# Fitting a minibinder to a DUF4304 domain

The chosen site on this bacterial DUF4304 domain-containing protein posed a problem of mixed chemistry. Hydrophobic loop residues lay among acidic and basic side chains, so a binder had to cover greasy surface without leaving buried charges unpaired. Nothing here was measured: every structure was modelled, and the effect of each mutation was inferred from the computed interface.

The target sequence: MERAKGECCDEPNFVCKQVSAMMEKTTFKKAIGGVLKAARFANNGQSWFLDGDDSIVVLNLQKSDFDDKYYVNLGIWLKSLGAVAFPAENKCHIQVRLTSLFPGDAEMIEGACSGNASDEDLRTFVEFLRVKVAPFCADCVHTGALWSKIEGGEFKKALIMKIAKDCLDPSHKS

The starting minibinder, 64 residues long: MTKEEAEIIIEKVKEYKKQGYNLGVNEDRNMVYIIDKEDEVISEPYYFSKKLYEEVLEKLKELQ

Modelled complex:
């Protein structure tokens, strides 16, 4: 989907707000992409995919329709429930917003994802992605670790389909 | 999302309600989903455009 992103610089009497917004978006996505690539995620569009043994973990960047900010969404696609190379986050069997997954970090996440984020805000968020989020995602590609996190309440704010719980819960084999 | 697409989803949700299922809602993501009597999510989430979401939710909640 294309936006008219250069128009503010083509007219003699306008303000180049479009150029500024493009620079901020590019810097933000580039910073996220760098750390996620280092953590073995593959990028496709506005999403990054960690393709593991039992599941694909999806981090999705969603731009707000009305505010100059982003949301980061996490999805988990269980491979036993279907073969998909690049599942859309909003079609995953488990779905949660990053701020809901890490509520103690929500203010920092929201600050880094706003149009007013400083370079320091972005650096802090990138480090959070590297230290907390990427290892969390790496655990989630394994059925046992994922179920342990669900039982431990780490996904209490998530949408979890019953079919996913049935698939993951070892007691459902009875 | 078109109004026709939203109406198809509304009719599907109405059918679940007739069967005794309940409605789950996430306003942050403009989505609804179907839960059973044990609060388990049995459907995929149905996402609506922000423009249509409040109208859809009002229509669905009237089905108490």
């Amino acid at each position: 989907m294309e936006r008219a992103k250069g128009e503010c610089c083509d007219e003699p009497n306008f303000v180049c707000k479009q150029v500024s917004a493009m620079m901020e978006k590019t810097t933000f996505k580039k910073a996220i992409g760098g750390v996620l690539k280092a953590a073995r995620f593959a990028n496709n569009g506005q999403s990054w995919f960690l393709d593991g043994d039992d599941s694909i973990v999806v981090l999705n960047l969603q731009k707000s329709d009305f505010d100059d900010k982003y949301y980061v969404n996490l999805g988990i696609w269980l491979k036993s429930l279907g073969a998909v190379a690049f599942p859309a986050e909003n079609k995953c069997h488990i779905q949660v917003r990053l701020t809901s997954l890490f509520p103690g970090d929500a203010e920092m996440i929201e600050g880094a994802c706003s149009g007013n984020a400083s370079d320091e805000d972005l650096r802090t968020f990138v480090e959070f992605l590297r230290v907390k989020v990427a290892p969390f995602c790496a655990d989630c590609v394994h059925t046992g670790a994922l179920w342990s996190k669900i039982e431990g309440g780490e996904f209490k704010k998530a949408l979890i389909m019953k079919i996913a719980k049935d698939c993951l819960d070892p007691s459902h084999k009875s | 999302m078109t109004k026709e697409e939203a109406e198809i989803i509304i009719e599907k949700v109405k059918e679940y309600k007739k069967q005794g299922y309940n409605l789950g809602v996430n306003e942050d993501r403009n989505m609804v989903y179907i839960i059973d009597k044990e609060d388990e999510v049995i459907s995929e989430p149905y996402y609506f455009s922000k423009k249509l979401y409040e109208e859809v939710l009002e229509k669905l909640k009237e089905l108490q």

In the starting model, binder M31, Y33 and P45 gathered around target L159, while binder V41 made a backbone hydrogen bond with target K162. Binder R29 and E40 formed salt bridges with target E89 and K165, respectively.

## The K162 edge

Trial 1 combined the loop mutations D36L, E40M and P45I, and predicted affinity was far lower. Binder D36 had grazed target K162, E40 had paired with target K165, and P45 had rested on target L159. The variant could not be placed reliably. Removing acids beside lysines was a plausible cost, though inseparable from losing the proline.

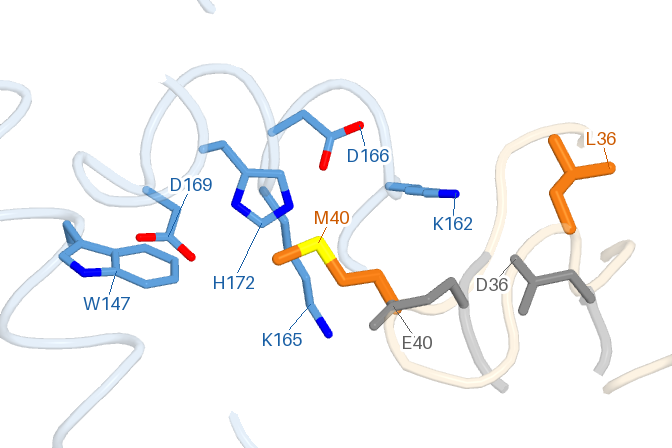
E40M and D36L are laid onto the earlier pose near target K162 and K165, with old side chains gray, new ones orange and target residues blue. Dashes in these pictures mark polar contacts in a single prediction; a bond that most other predictions lack is treated as absent in the text.

Trial 2, with D28Q, E40V and Y47T, was computed to be strongly unfavorable and gave no dependable binding mode. Valine could not keep the salt bridge to target K165. Threonine was probably too short to replace binder Y47, which had lain against target N90 and hydrogen-bonded to Q95. Binder D28 had only brushed target R97.

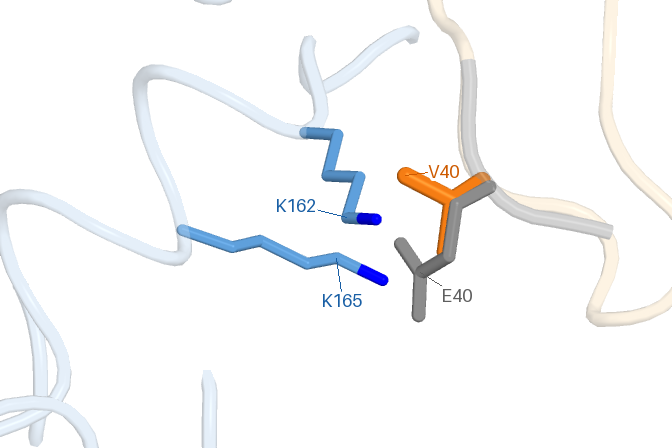
E40V is laid onto the earlier pose beside target K162 and K165.

## The D65 and F66 loop

Trial 3 introduced N30L, S43K and L52T and was predicted to bind better, so all three were carried forward. In the binder's second strand, N30 had lacked a steady partner, whereas L30 settled against target F66. Binder K3 and A6 also met that ring as K50 left it, and D28 gained a backbone hydrogen bond to target R97. Leucine against an aromatic ring was the likeliest benefit, since positions 43 and 52 made little or no contact, but it was not tested alone.

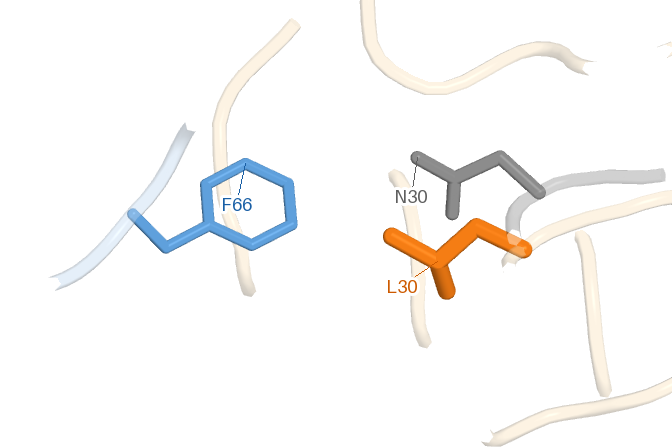
N30L is shown with target F66.

In trial 4, S49H alone raised predicted affinity and joined the best design so far. Like serine, histidine at this loop position hydrogen-bonded to target D65, but it also lay against that residue, suggesting that it added contact surface while preserving the polar match. Elsewhere, binder D28 gained a salt bridge with target R97.

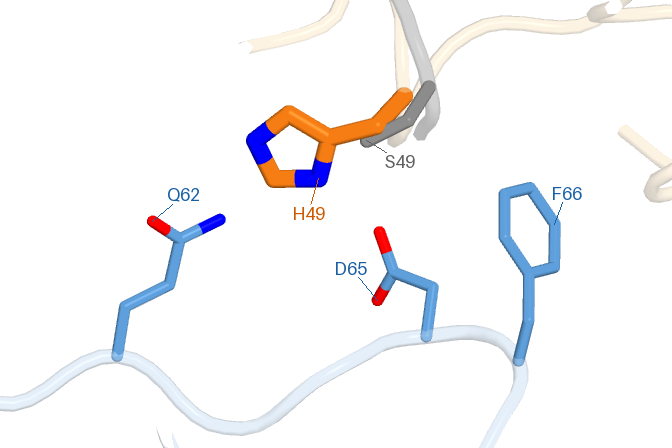
S49H is shown with target Q62, D65 and F66.

## The surface around K91, R97 and L159

Trial 5 made I42R, E44S and P45L, and the variant was predicted to bind far worse. Binder E44 had formed a salt bridge with target K91, P45 had covered part of target L159, and I42 had made only glancing contacts. No trustworthy pose emerged, perhaps because the loop lost both a charge pair and proline's rigidity.

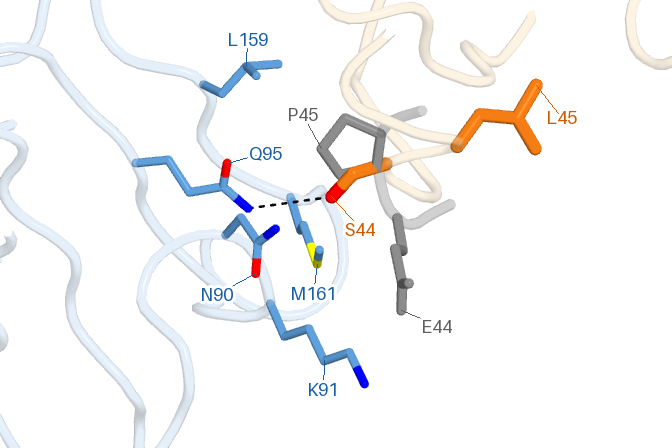
P45L and E44S are shown with target K91, Q95 and L159.

For trial 6, D28W, V41E and P45F gave much lower predicted affinity and no settled placement. Tryptophan removed the charge that had paired with target R97, glutamate put a charge where valine had touched target L159, and phenylalanine added bulk beside that same leucine. Any of these could have been responsible.

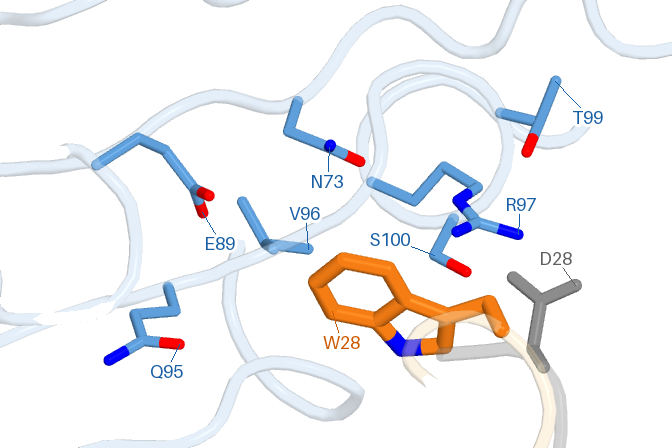
D28W is shown with target Q95, R97 and S100.

Trial 7 brought together A6L, D28W and R29W, a set computed to be highly unfavorable. Binder A6 had contacted target F66, while binder D28 and R29 had paired with target R97 and E89. Adjacent tryptophans erased those complementary charges and may have crowded the site, although the pose was too uncertain to tell.

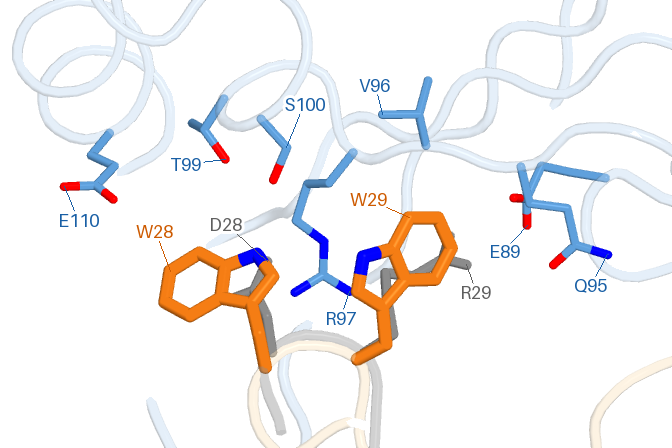
R29W and D28W are shown with target E89 and R97.

With K3H, Y33T and V41A in trial 8, predicted affinity fell steeply. Binder K3 had leaned on target F66, while V41 and, faintly, Y33 had touched target L159. The smaller replacements may have left that leucine poorly covered, but no reliable complex was available to confirm it.

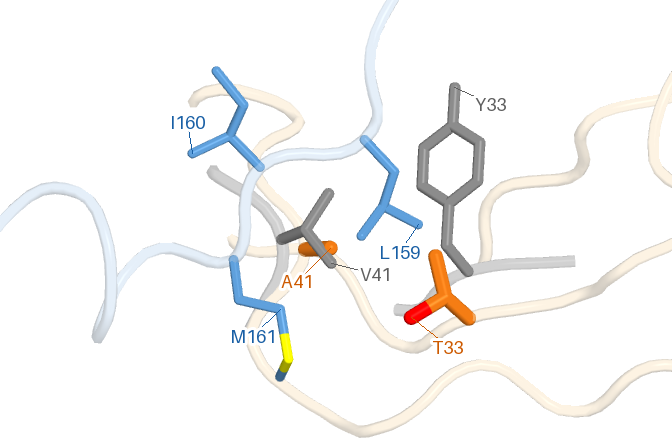
V41A and Y33T are shown with target L159, I160 and M161.

## The binder loop running from K162 to D65 of the target

Trial 9, carrying K43Q, H49S and K51Y, was predicted to bind worse. The restored serine only skimmed target Q62 and D65, and binder K50 lost the salt bridge to D65 that it made in the best design so far. Binder Q43 and Y51 made marginal contacts. Together with trial 4, this pointed to the loss of histidine as a likely cause.

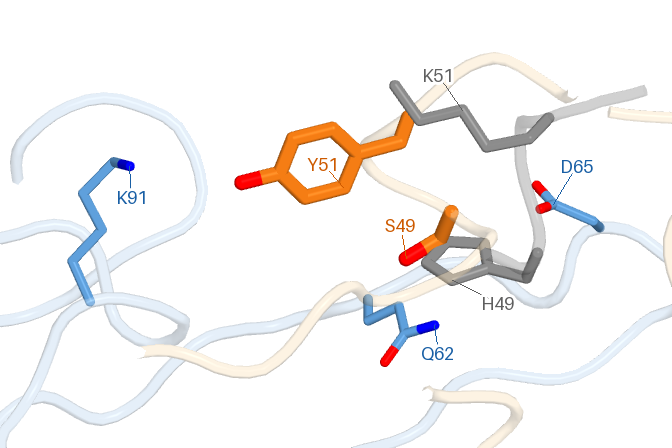
H49S and K51Y are shown with target Q62, D65 and K91.

Trial 10 changed only K50P, and predicted affinity was far lower. Lysine had lain against target D65 and paired with its charge, whereas proline made no lasting contact. Binder A6 also left target F66. Proline restricts the backbone and lacks an amide hydrogen, so it may have distorted the loop as well.

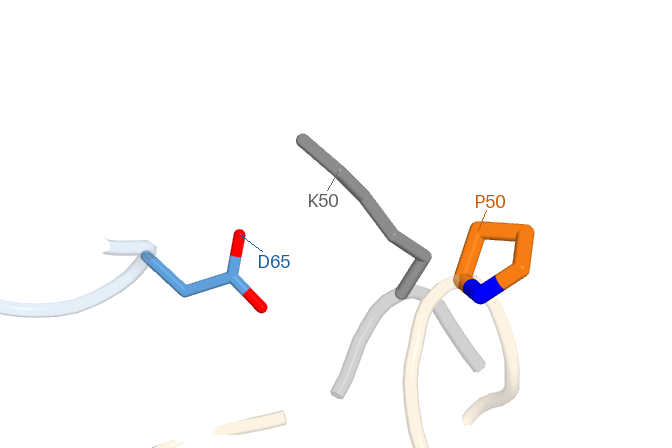
K50P is shown with target D65.

In trial 11, Y33N, P45G and K50E were computed to be very unfavorable, leaving the binder's position unresolved. Glycine removed the ring that had met target L159, and asparagine replaced a tyrosine at its fringe. Glutamate at binder position 50 could also have repelled target D65.

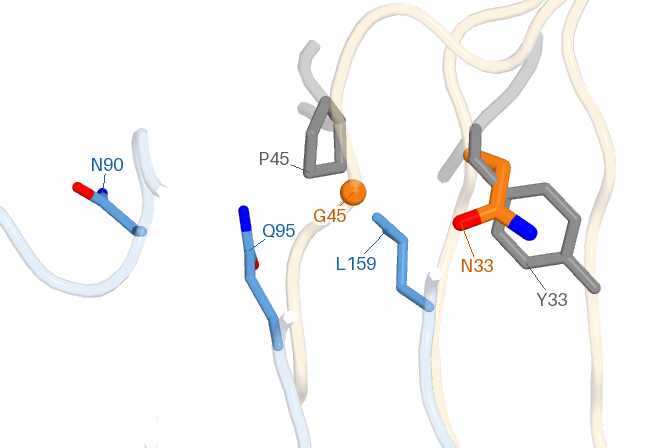
P45G and Y33N are shown with target N90, Q95 and L159.

Trial 12 used E40D, V41G and E44N and was predicted to bind much worse, with no convincing pose. Aspartate shortened the reach toward target K165, and asparagine removed the charge facing target K91. Glycine could in principle keep the backbone bond to target K162, but it offered L159 no side chain and probably loosened the loop.

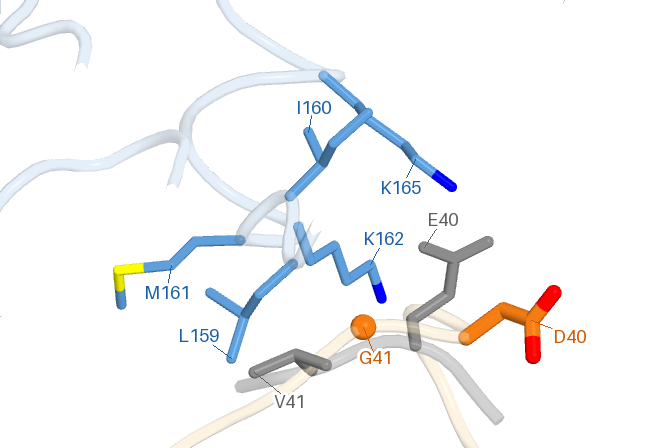
V41G and E40D are laid onto the earlier pose near target L159, K162 and K165.

## The binder's framework and its contacts near F66 and E89

Trial 13 made Y21D, V25L and E27K, which lowered predicted affinity sharply. None of these binder positions touched the target steadily before or after, so direct contacts did not explain the result. Binder D28 lost its salt bridge to target R97 and K50 sat less snugly against target D65, hinting at an indirect shift.

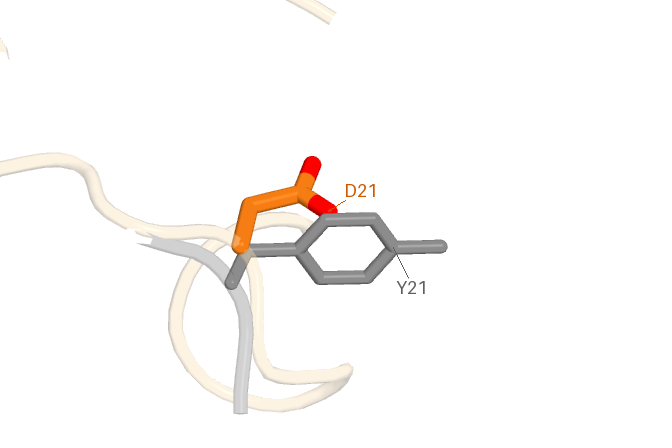
Y21D is shown with no target residue close enough to draw.

Trial 14 combined K3E, Y46L and Q64I, was computed to be favorable, and became the best design so far. In the binder's first helix, E3 lay against target F66 as lysine had, while L46 and I64 made no steady contact. Binder H49 gained contact with target Q62, and A6 left target F66. Binder K50 exchanged its packing and salt bridge with target D65 for a backbone hydrogen bond, suggesting that this charge pair was dispensable. No single mutation could be credited.

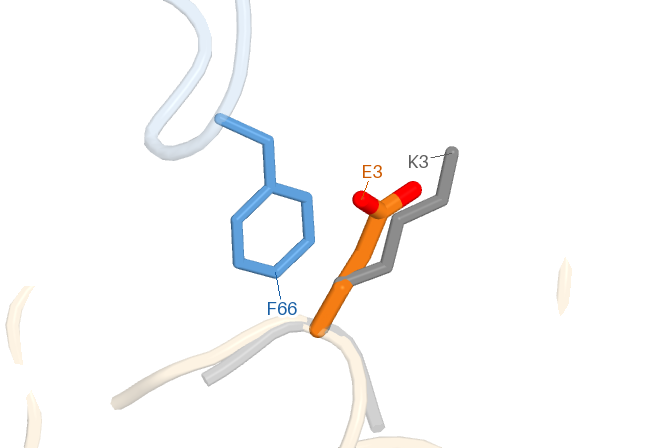
K3E is shown with target F66.

In trial 15, R29L alone was predicted to bind worse. Arginine had stretched along target N73 and R97 and paired with E89, whereas leucine contacted Q95 and V96. The salt bridge apparently outweighed the discomfort of sitting near positively charged R97. New contacts from binder D28 to target S100 and binder I42 to target K162 did not compensate.

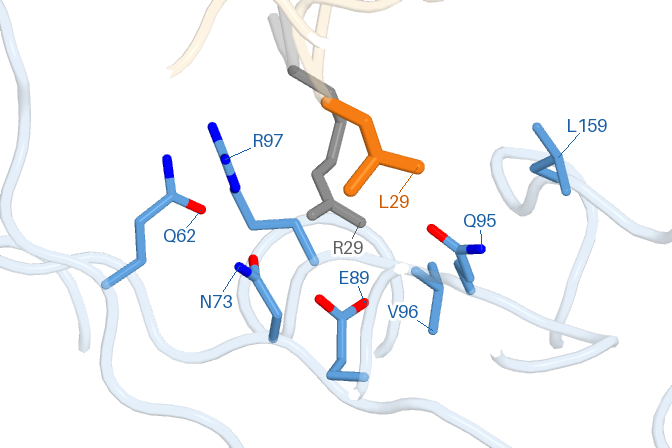
R29L is shown with target E89, Q95, V96 and R97.

Trial 16 tested E3T, and predicted affinity was lower. Threonine scarcely reached target F66, and binder V41 lost contact with target M161. Because lysine and glutamate had both rested on the ring, side-chain length seemed more important for this contact than charge.

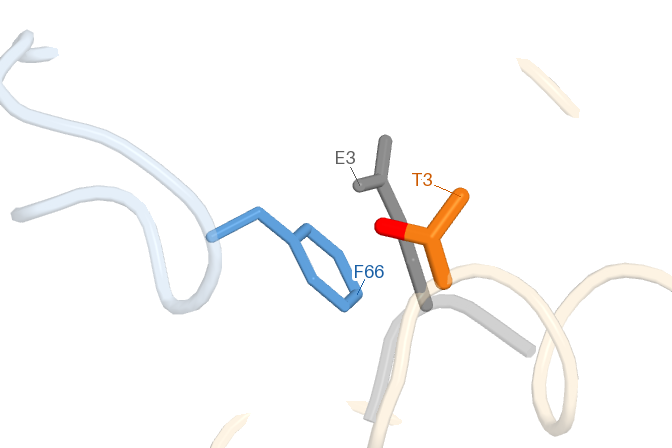
E3T is shown with target F66.

## The whole interface

The best design overall came from trial 14 and was predicted to bind far better than the start. It carried K3E, N30L, S43K, Y46L, S49H, L52T and Q64I.

Its sequence: MTEEEAEIIIEKVKEYKKQGYNLGVNEDRLMVYIIDKEDEVIKEPLYFHKKTYEEVLEKLKELI

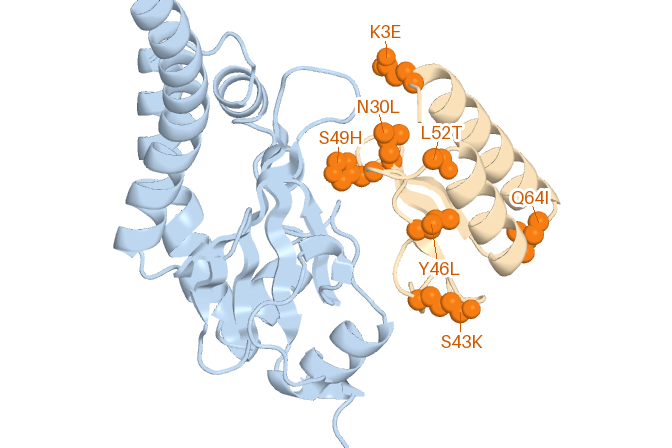
The whole final complex is shown with the target pale blue, the binder pale orange and side chains that differ from the start as orange spheres.

The predictions favored nonpolar cover for the target's hydrophobic loops: binder L30 and a long side chain at position 3 for F66, and binder M31, V41 and P45 for L159. Around these, they favored matched charges, with binder R29 facing target E89 and acids at binder positions 36, 40 and 44 facing target K162, K165 and K91. Hydrogen bonds completed the fit, linking binder D28 to target R97, V41 to target K162, Y47 to target Q95, and H49 and K50 to target D65.

Single mutations gave the clearest guidance, favoring histidine over serine at binder position 49 and disfavoring threonine at 3, leucine at 29 and proline at 50. Less certainly, because the changes came in groups, the predictions argued against removing the binder's loop acids, placing tryptophans at 28 and 29, replacing V41 or P45, or assuming that residues outside the interface were free to change.